# Interface substitutions in a nanobody against a bacterial anti-sigma factor antagonist

Target, a bacterial anti-sigma factor antagonist: MEFKATTDQNATIITITGRLDAVTAPEYEKKIRELIDGGNLHFVVDFEQLDYISSAGLRGLLVTAKLLKAKKGQLRFANVTGTVKEVFDISGFNSIFQMDSSLAASLAALS

Starting nanobody, numbered sequentially: ELQLVESGGGLVQAGGSLTVSCAASGSIFRFFFMGWSRQAPGKERELVAEISGTGNAWYADTVKGRFTISRDNAKNTLYLQMNSLKPEDTAMYYCAAFRLVVEEEEIRDYWGQGTQVTVSG

Predicted complex (target, then binder):
């Protein structure tokens, strides 16, 4: 898993490449928690390069969402497609979170 | 309440094969990620395979290429086919299920009692 963070105005863009699973979810949780503790509160997580997400990955996203909600931040997910979208749909994740078809749409919604 | 019962464990020779099964009851099976975890004496429980409600499978590197997880949603049954077994695969194998509970914004987990797999040789 590669985890990249960049800033666009007031938004922090997280790009996850590869797999978000039981092995990699702890690294994701640590890195995003450090960014939140550093004062970033408005996030877009871009899944364009994400190949797979497991139950551990979904649990990590819920932890992120709850932490940001407690701090009155924002969380959106971009480029949720293919197999990952199917997992989100059957799991009910799409009823909890804001998901967009593109990174640009997510960034526009944060402004 | 989802209930999980494993079966099919036993003693098998190194290099051999074994299938373990998990019967699920009491809830809608297709909404769950299903998985197999194992625990050897003195070690922590390790997730070795997981399968989504739509059939997408994940494997730990230690078993990839040797183990196959599958599910039959019509029969509420989860399977783990284990090939090329090694003494290191000796463990209690637990069936697990995970479901998002939307109202709680939590993933709830469920566990069976386990079935022992022992690989000799």
């Amino acid at each position: 898993m590669e985890f990249k963070a960049t800033t666009d105005q007031n938004a922090t863009i997280i790009t996850i490449t590869g797999r978000l699973d039981a092995v990699t979810a702890p690294e994701y949780e640590k890195k995003i928690r450090e960014l939140i503790d550093g004062g970033n509160l408005h996030f877009v997580v871009d899944f364009e390069q994400l190949d797979y997400i497991s139950s551990a990955g979904l649990r990590g996203l819920l932890v992120t969402a709850k932490l940001l909600k407690a701090k009155k931040g924002q969380l959106r997910f971009a480029n949720v497609t293919g197999t990952v979208k199917e997992v989100f749909d059957i799991s009910g994740f799409n009823s909890i979170f804001q998901m967009d078809s593109s990174l640009a749409a997510s960034l526009a919604a944060l402004s | 309440e989802l209930q999980l019962v494993e079966s099919g464990g036993g003693l098998v020779q190194a290099g051999g094969s074994l299938t373990v099964s998990c019967a699920a009851s009491g809830s809608i099976f297709r909404f769950f990620f299903m998985g197999w975890s194992r625990q050897a004496p003195g070690k922590e429980r390790e997730l070795v395979a997981e399968i989504s409600g739509t059939g997408n499978a994940w494997y730990a590197d230690t078993v990839k290429g040797r183990f196959t997880i599958s599910r039959d949603n019509a029969k509420n049954t989860l399977y783990l086919q284990m090939n090329s077994l090694k003494p290191e695969d000796t463990a209690m194998y637990y069936c697990a299920a995970f479901r998002l509970v939307v109202e709680e914004e939590e993933i709830r987990d469920y566990w069976g009692q386990g079935t022992q797999v022992t690989v000799s040789g």

All structures and binding effects described here were computed rather than measured, and are best read as plausible estimates.

## CDR2 and CDR3 around the target's 83–96 segment

The first variant carried T54L/L100Q. Binder Thr54 had rested against target Ile90, and binder Leu100 against target Ser91, Gly92, Phe93 and Ile96. Its predicted binding was probably indistinguishable from that of the starting design, which remained the current lead. Leu54 additionally reached target Glu86, whereas Gln100 kept only Ser91 and Phe93, and binder Glu106 lost its salt bridge to target Lys66. Gains and losses may have cancelled.

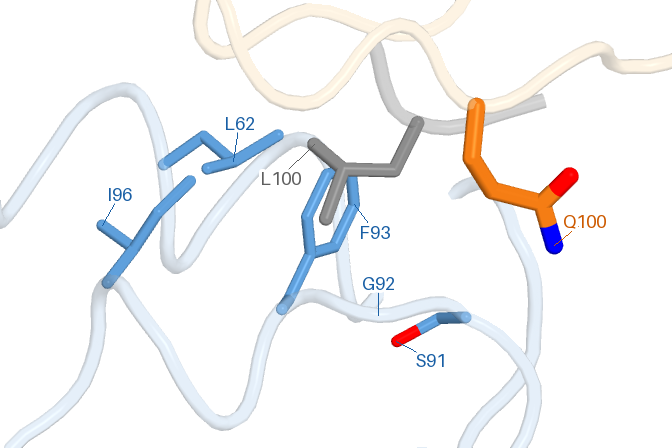
L100Q, with the old side chain in gray, the new one in orange and target residues, including Ser91, Phe93 and Ile96, in blue. These views use one predicted model apiece and draw its polar contacts as dashes; the text counts only contacts that most of the models share.

In G53L/T54L/F98I/V102P, binder Gly53 had grazed target Ile90, while Thr54, Phe98 and Val102 had contacted target Ile90, Ser55 and Ile96, respectively. After these substitutions, the predicted affinity was higher, and the variant became the current lead. Leu53 lay against target Val87 and Ile90, and Leu54 against Thr83, Glu86 and Val87. Ile98 kept target Ser55, and Pro102 met target Gly92. Fuller nonpolar coverage of the helix bearing Val87 plausibly helped, although no substitution was isolated.

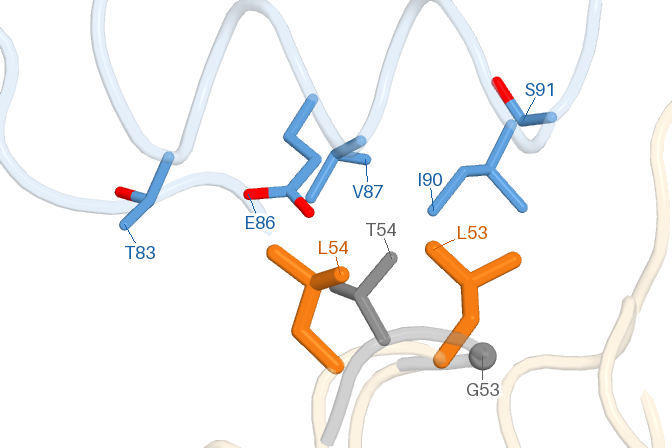
T54L and G53L beside target Thr83, Glu86, Val87 and Ile90.

L100W/E105I replaced binder Leu100, which touched target Gly92, Phe93 and Ile96, and binder Glu105, which made a backbone hydrogen bond to target Lys66 and a salt bridge to Lys69. This binder was predicted to hold the target far more loosely than the current lead. Trp100 contacted target Leu62, Ser91 and Phe93, and Ile105 contacted Leu62 and Ile96. The new nonpolar contacts apparently could not make up for both polar links, and tryptophan may have been too bulky.

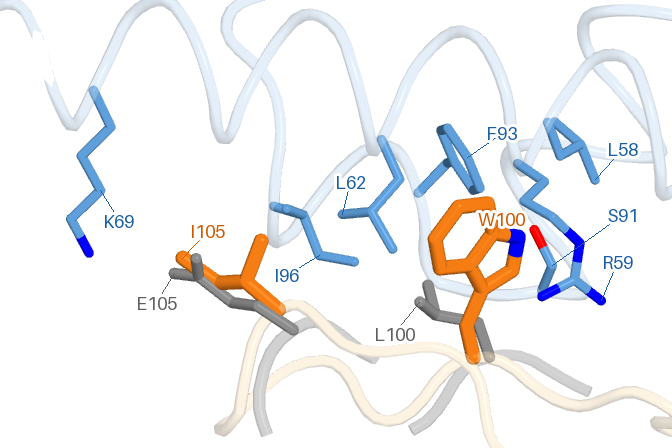
L100W and E105I beside target Leu62, Lys69, Phe93 and Ile96.

## CDR1 and CDR2 near target Tyr52, Ser55 and Val87

In F33Q/L53W/N56M/E106H, binder Phe33 had sat among target Ser54, Ser55, Leu58 and Val87. Binder Leu53 had touched target Val87 and Ile90, Asn56 had touched target Tyr52, and Glu106 had paired with target Lys66. On this prediction, the substitutions would make binding much weaker. No reliable binding geometry emerged, so the cause was uncertain, though losing both an aromatic ring and a charge pair could have contributed.

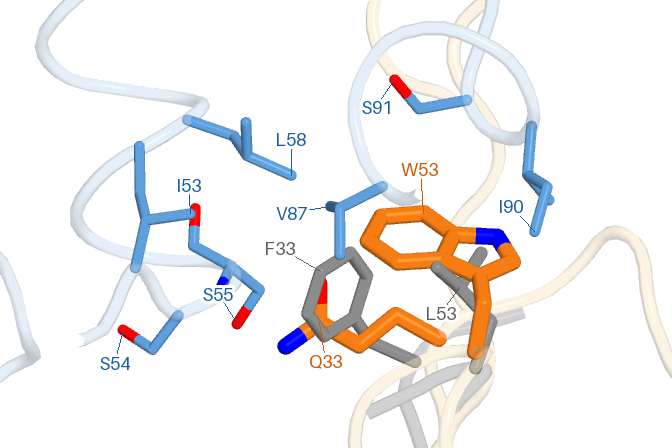
F33Q and L53W beside target Ser55, Leu58, Val87 and Ile90.

F31D/F33Y/E50T/L54M altered binder Phe33 again, along with Phe31, which touched target Ile90, and Leu54, which lay along the same helix. Binder Glu50 had hydrogen-bonded to the backbone and side chain of target Ser55. The variant was expected to bind far less avidly than the current lead. It could not be placed with confidence, but threonine was probably too short to preserve the glutamate's hydrogen bonds.

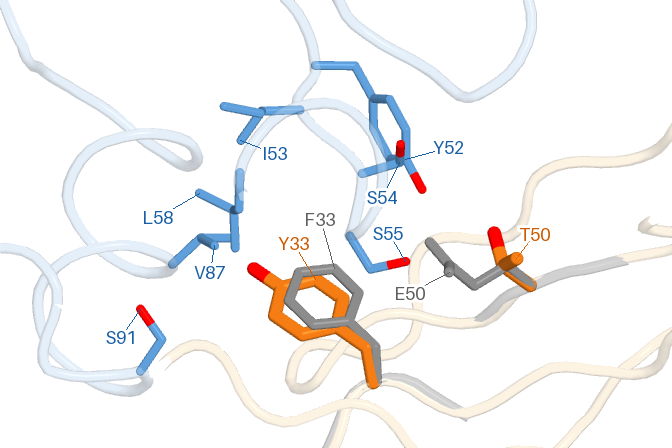
F33Y and E50T, laid onto the earlier design's pose, beside target Ser54, Ser55, Leu58 and Val87.

S52N/N56Y changed binder Ser52, which had no consistent partner, and Asn56, which touched target Tyr52. Carrying this pair, the binder was improved in predicted binding and became the current lead. Asn52 lightly brushed target Tyr52 and Val87, Tyr56 rested on target Thr83, and binder Leu53 gained target Ser91. The larger tyrosine may have extended coverage of the helix, though its share could not be separated from that of Asn52.

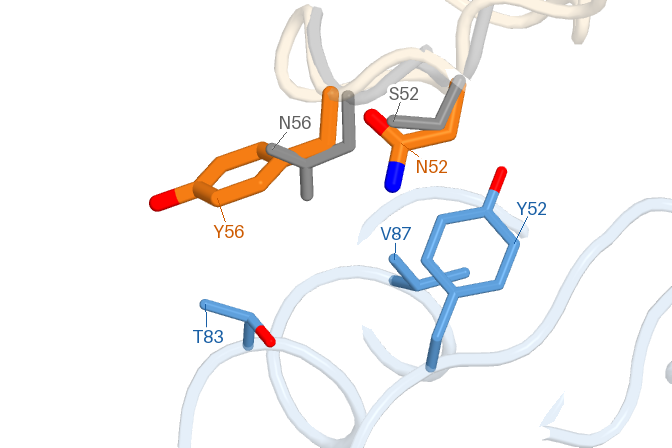
N56Y and S52N beside target Tyr52, Thr83 and Val87.

## CDR3 and the target's 55–69 helix

L53D/L100E/E105R affected binder Leu53, on target Ile90 and Ser91; Leu100, on target Phe93 and Ile96; and Glu105, on target Lys66, Lys69 and Ile96. The prediction flagged this variant as probably much looser than the current lead. Its position on the target was unresolved. Carboxylates facing nonpolar surfaces and an arginine facing lysines would both be chemically unfavorable.

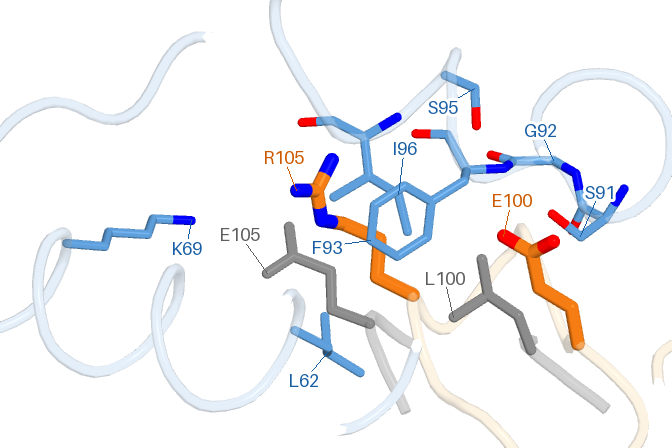
E105R and L100E, laid onto the earlier design's pose, beside target Lys69, Phe93 and Ile96.

L100H/E106D/I107P changed binder Leu100 again, shortened Glu106, the partner of target Lys66, and replaced Ile107, which lay against target Leu58, Arg59 and Leu62. After these substitutions, the computed affinity was far lower. No dependable complex was obtained. Proline may have distorted CDR3, with histidine a poorer match for the nonpolar patch.

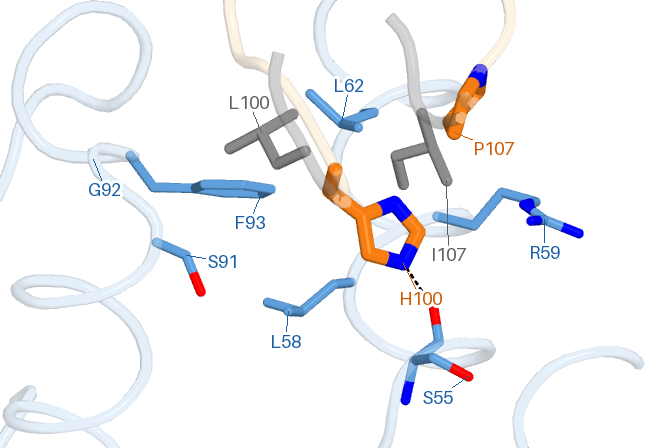
L100H and I107P beside target Leu58, Arg59, Leu62 and Phe93.

F33T/N52F/P102Y/I107Y replaced binder Phe33 and Ile107, which shared target Leu58, the lightly engaged Asn52, and Pro102, which touched target Gly92 and Ile96. This binder was modelled as holding the target much more loosely. The nanobody shifted, with Phe52 reaching target Val87 and Ile90 and both new tyrosines hydrogen-bonding to target Lys66. However, Thr33 retained only target Ser55, and binder Leu53 left target Ile90 and Ser91. The new contacts seemingly did not compensate for the lost packing.

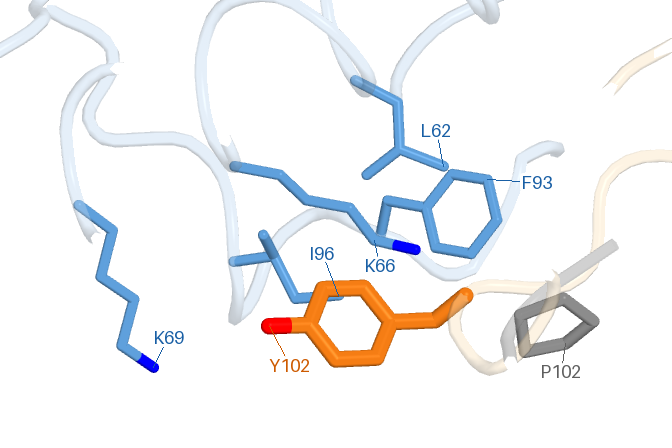
P102Y, with the old binder laid onto the new pose, beside target Leu62, Lys66 and Ile96.

## The edges at target Asp21 and Lys69

F33L/N52D/W58L again changed binder Phe33 and Asn52, together with Trp58, which hydrogen-bonded to target Asp21 and lay against Asp21, Ala22 and Tyr52. On this prediction, binding would be far weaker. No trustworthy arrangement was found. Leucine cannot donate tryptophan's side-chain hydrogen bond, and removing two aromatic residues probably cost packing as well.

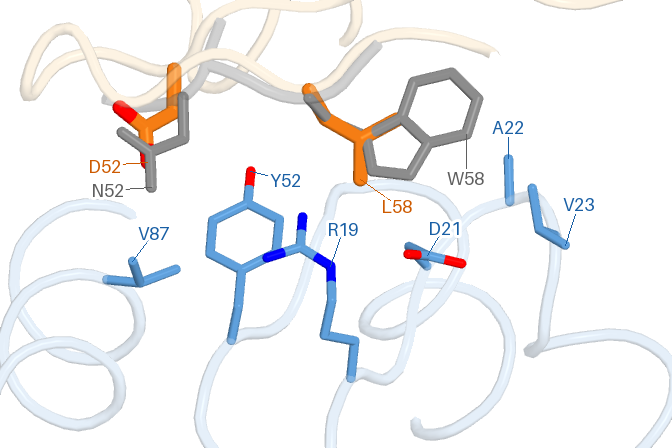
W58L and N52D beside target Asp21, Ala22, Tyr52 and Val87.

In N52S/A57T/P102E/E105L, binder Asn52 and Ala57 had skimmed target Tyr52, Pro102 had touched target Gly92 and Ile96, and Glu105 had paired with target Lys69. The variant was expected to bind much less avidly than the current lead. Ser52 and Thr57 made only glancing contacts, Glu102 hydrogen-bonded to target Ser95, and Leu105 kept the backbone bond to target Lys66. Loss of the Lys69 salt bridge and reduced packing by binder Leu53 and Leu54 were possible causes.

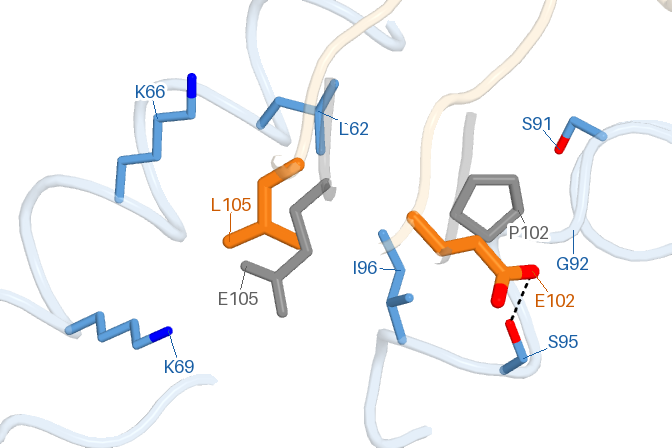
E105L and P102E beside target Lys66, Lys69, Ser95 and Ile96.

E105I/E106D changed only the binder glutamates paired with target Lys69 and Lys66, respectively. Carrying these substitutions, the binder was impaired in predicted binding. Asp106 preserved its salt bridge, and Ile105 kept the backbone bond to Lys66 and contact with target Ile96. The missing charge pair with Lys69 was the likeliest explanation, although an effect of the shorter aspartate could not be excluded.

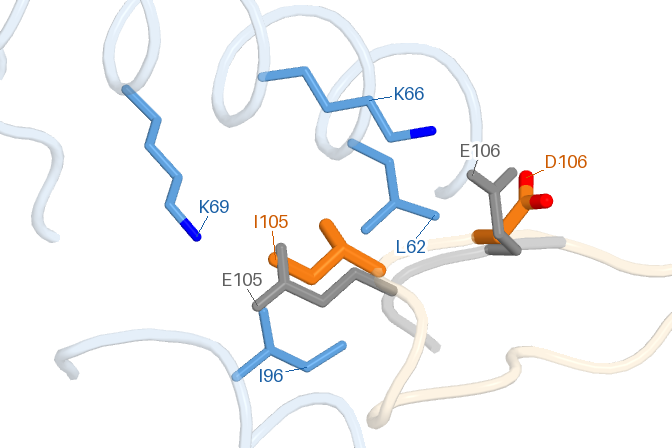
E105I and E106D beside target Lys66, Lys69 and Ile96.

## Contacts around target Arg59 and Ile90

In F32P/A57T/I107L, binder Phe32 had lacked a stable contact, Ala57 had grazed target Tyr52, and Ile107 had rested on target Leu58, Arg59 and Leu62. The prediction flagged the variant as probably tighter, and it became the current lead. Pro32 met target Ile90 and Ser91, Thr57 brushed target Arg19, and Leu107 kept the isoleucine's partners while adding a backbone hydrogen bond to Arg59. Binder Tyr56 also gained a hydrogen bond to target Glu86. Together these gains may have outweighed some lost packing by binder Leu53 and Leu54.

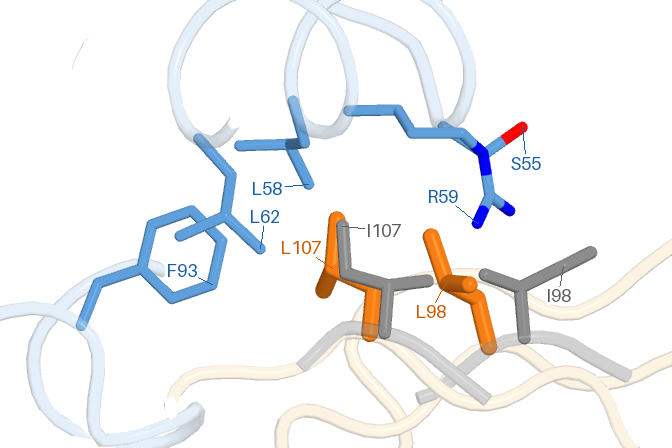

I107L and I98L beside target Ser55, Leu58, Arg59 and Leu62.F33T/L54Y/I98L/I107L had been tried just before that variant, on the S52N/N56Y lead. Binder Phe33 and Ile98 had both touched target Ser55, Leu54 had covered target Thr83, Glu86 and Val87, and Ile107 had the partners just described. The computed affinity was far lower, and no reliable geometry emerged. Since I107L was compatible with improvement alongside F32P/A57T, the other substitutions, particularly the loss of Phe33, were the likelier cause.



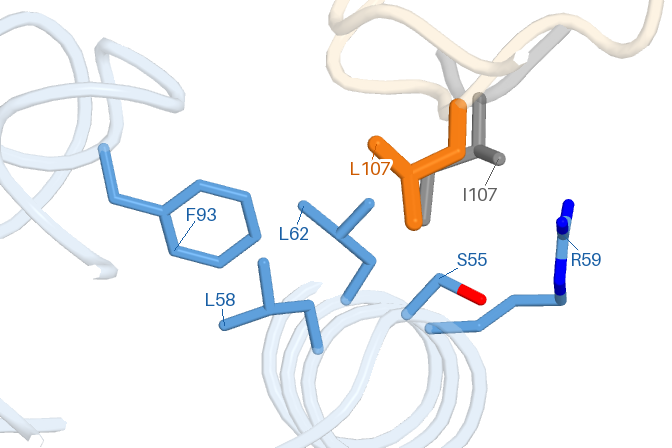
I107L in the F32P/A57T/I107L variant, beside target Leu58, Arg59 and Leu62.

N52M/L53I, made on the F32P/A57T/I107L lead, replaced two binder residues that both touched target Ile90. This binder was predicted to hold the target more loosely. Ile53 stayed on Ile90, while Met52 moved to target Val87. These small contact changes did not explain the decline.

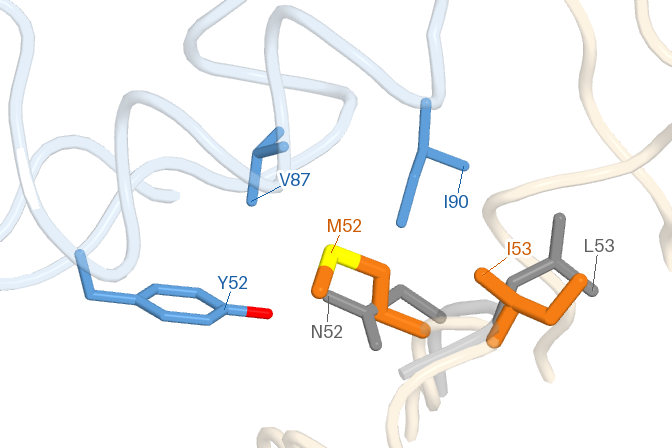
N52M and L53I beside target Tyr52, Val87 and Ile90.

F33P/L53P/L100N removed binder Phe33 from its site between target Ser55 and Val87, Leu53 from target Ile90, and Leu100 from target Gly92, Phe93 and Ile96. On this prediction, binding would be much weaker. The complex could not be modelled reliably. Two prolines may have strained the backbone while also removing nonpolar bulk.

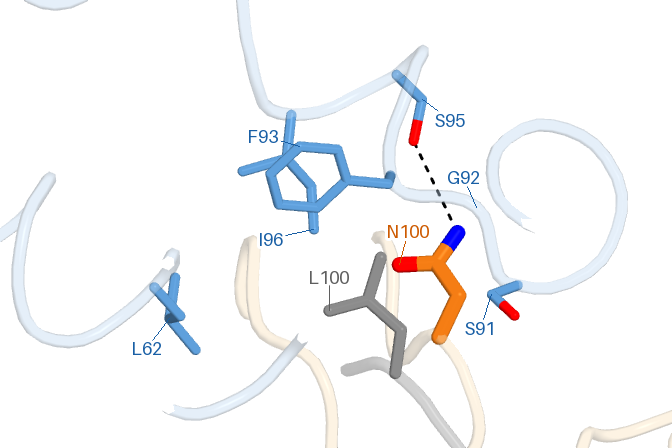
L100N beside target Gly92, Phe93 and Ile96.

## The whole interface

The best design combined G53L/T54L/F98I/V102P, S52N/N56Y and F32P/A57T/I107L. It was predicted to bind far better than the starting nanobody, through a confidently modelled interface.

Final sequence: ELQLVESGGGLVQAGGSLTVSCAASGSIFRFPFMGWSRQAPGKERELVAEINLLGYTWYADTVKGRFTISRDNAKNTLYLQMNSLKPEDTAMYYCAAIRLVPEEEELRDYWGQGTQVTVSG

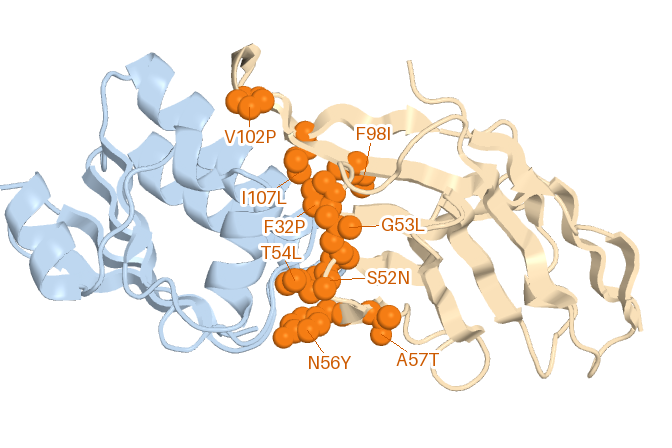
The final complex, with the target in pale blue, the binder in pale orange and side chains that differ from the start as orange spheres.

The predictions favored a center of binder Phe33 against target Ser54, Ser55, Leu58 and Val87, with Glu50 hydrogen-bonded to target Ser55 and Trp58 to target Asp21. Around it, they favored moderately sized nonpolar binder side chains: Pro32, Leu53 and Leu54 over target Ile90, Leu100 on target Phe93 and Ile96, and Leu107 on target Leu58 and Leu62. At the edges, binder Tyr56 suited target Glu86, and the acidic Glu106 and Asp109 suited target Lys66 and Arg59.

They disfavored every variant that replaced binder Phe33 or Glu105, although neither was changed alone and the Glu105 salt bridge was not among the final design's contacts. Variants placing acids at binder positions 53 and 100 also fared poorly. Proline depended on its site, accompanying predicted gains at binder positions 32 and 102 but large losses at 33, 53 and 107.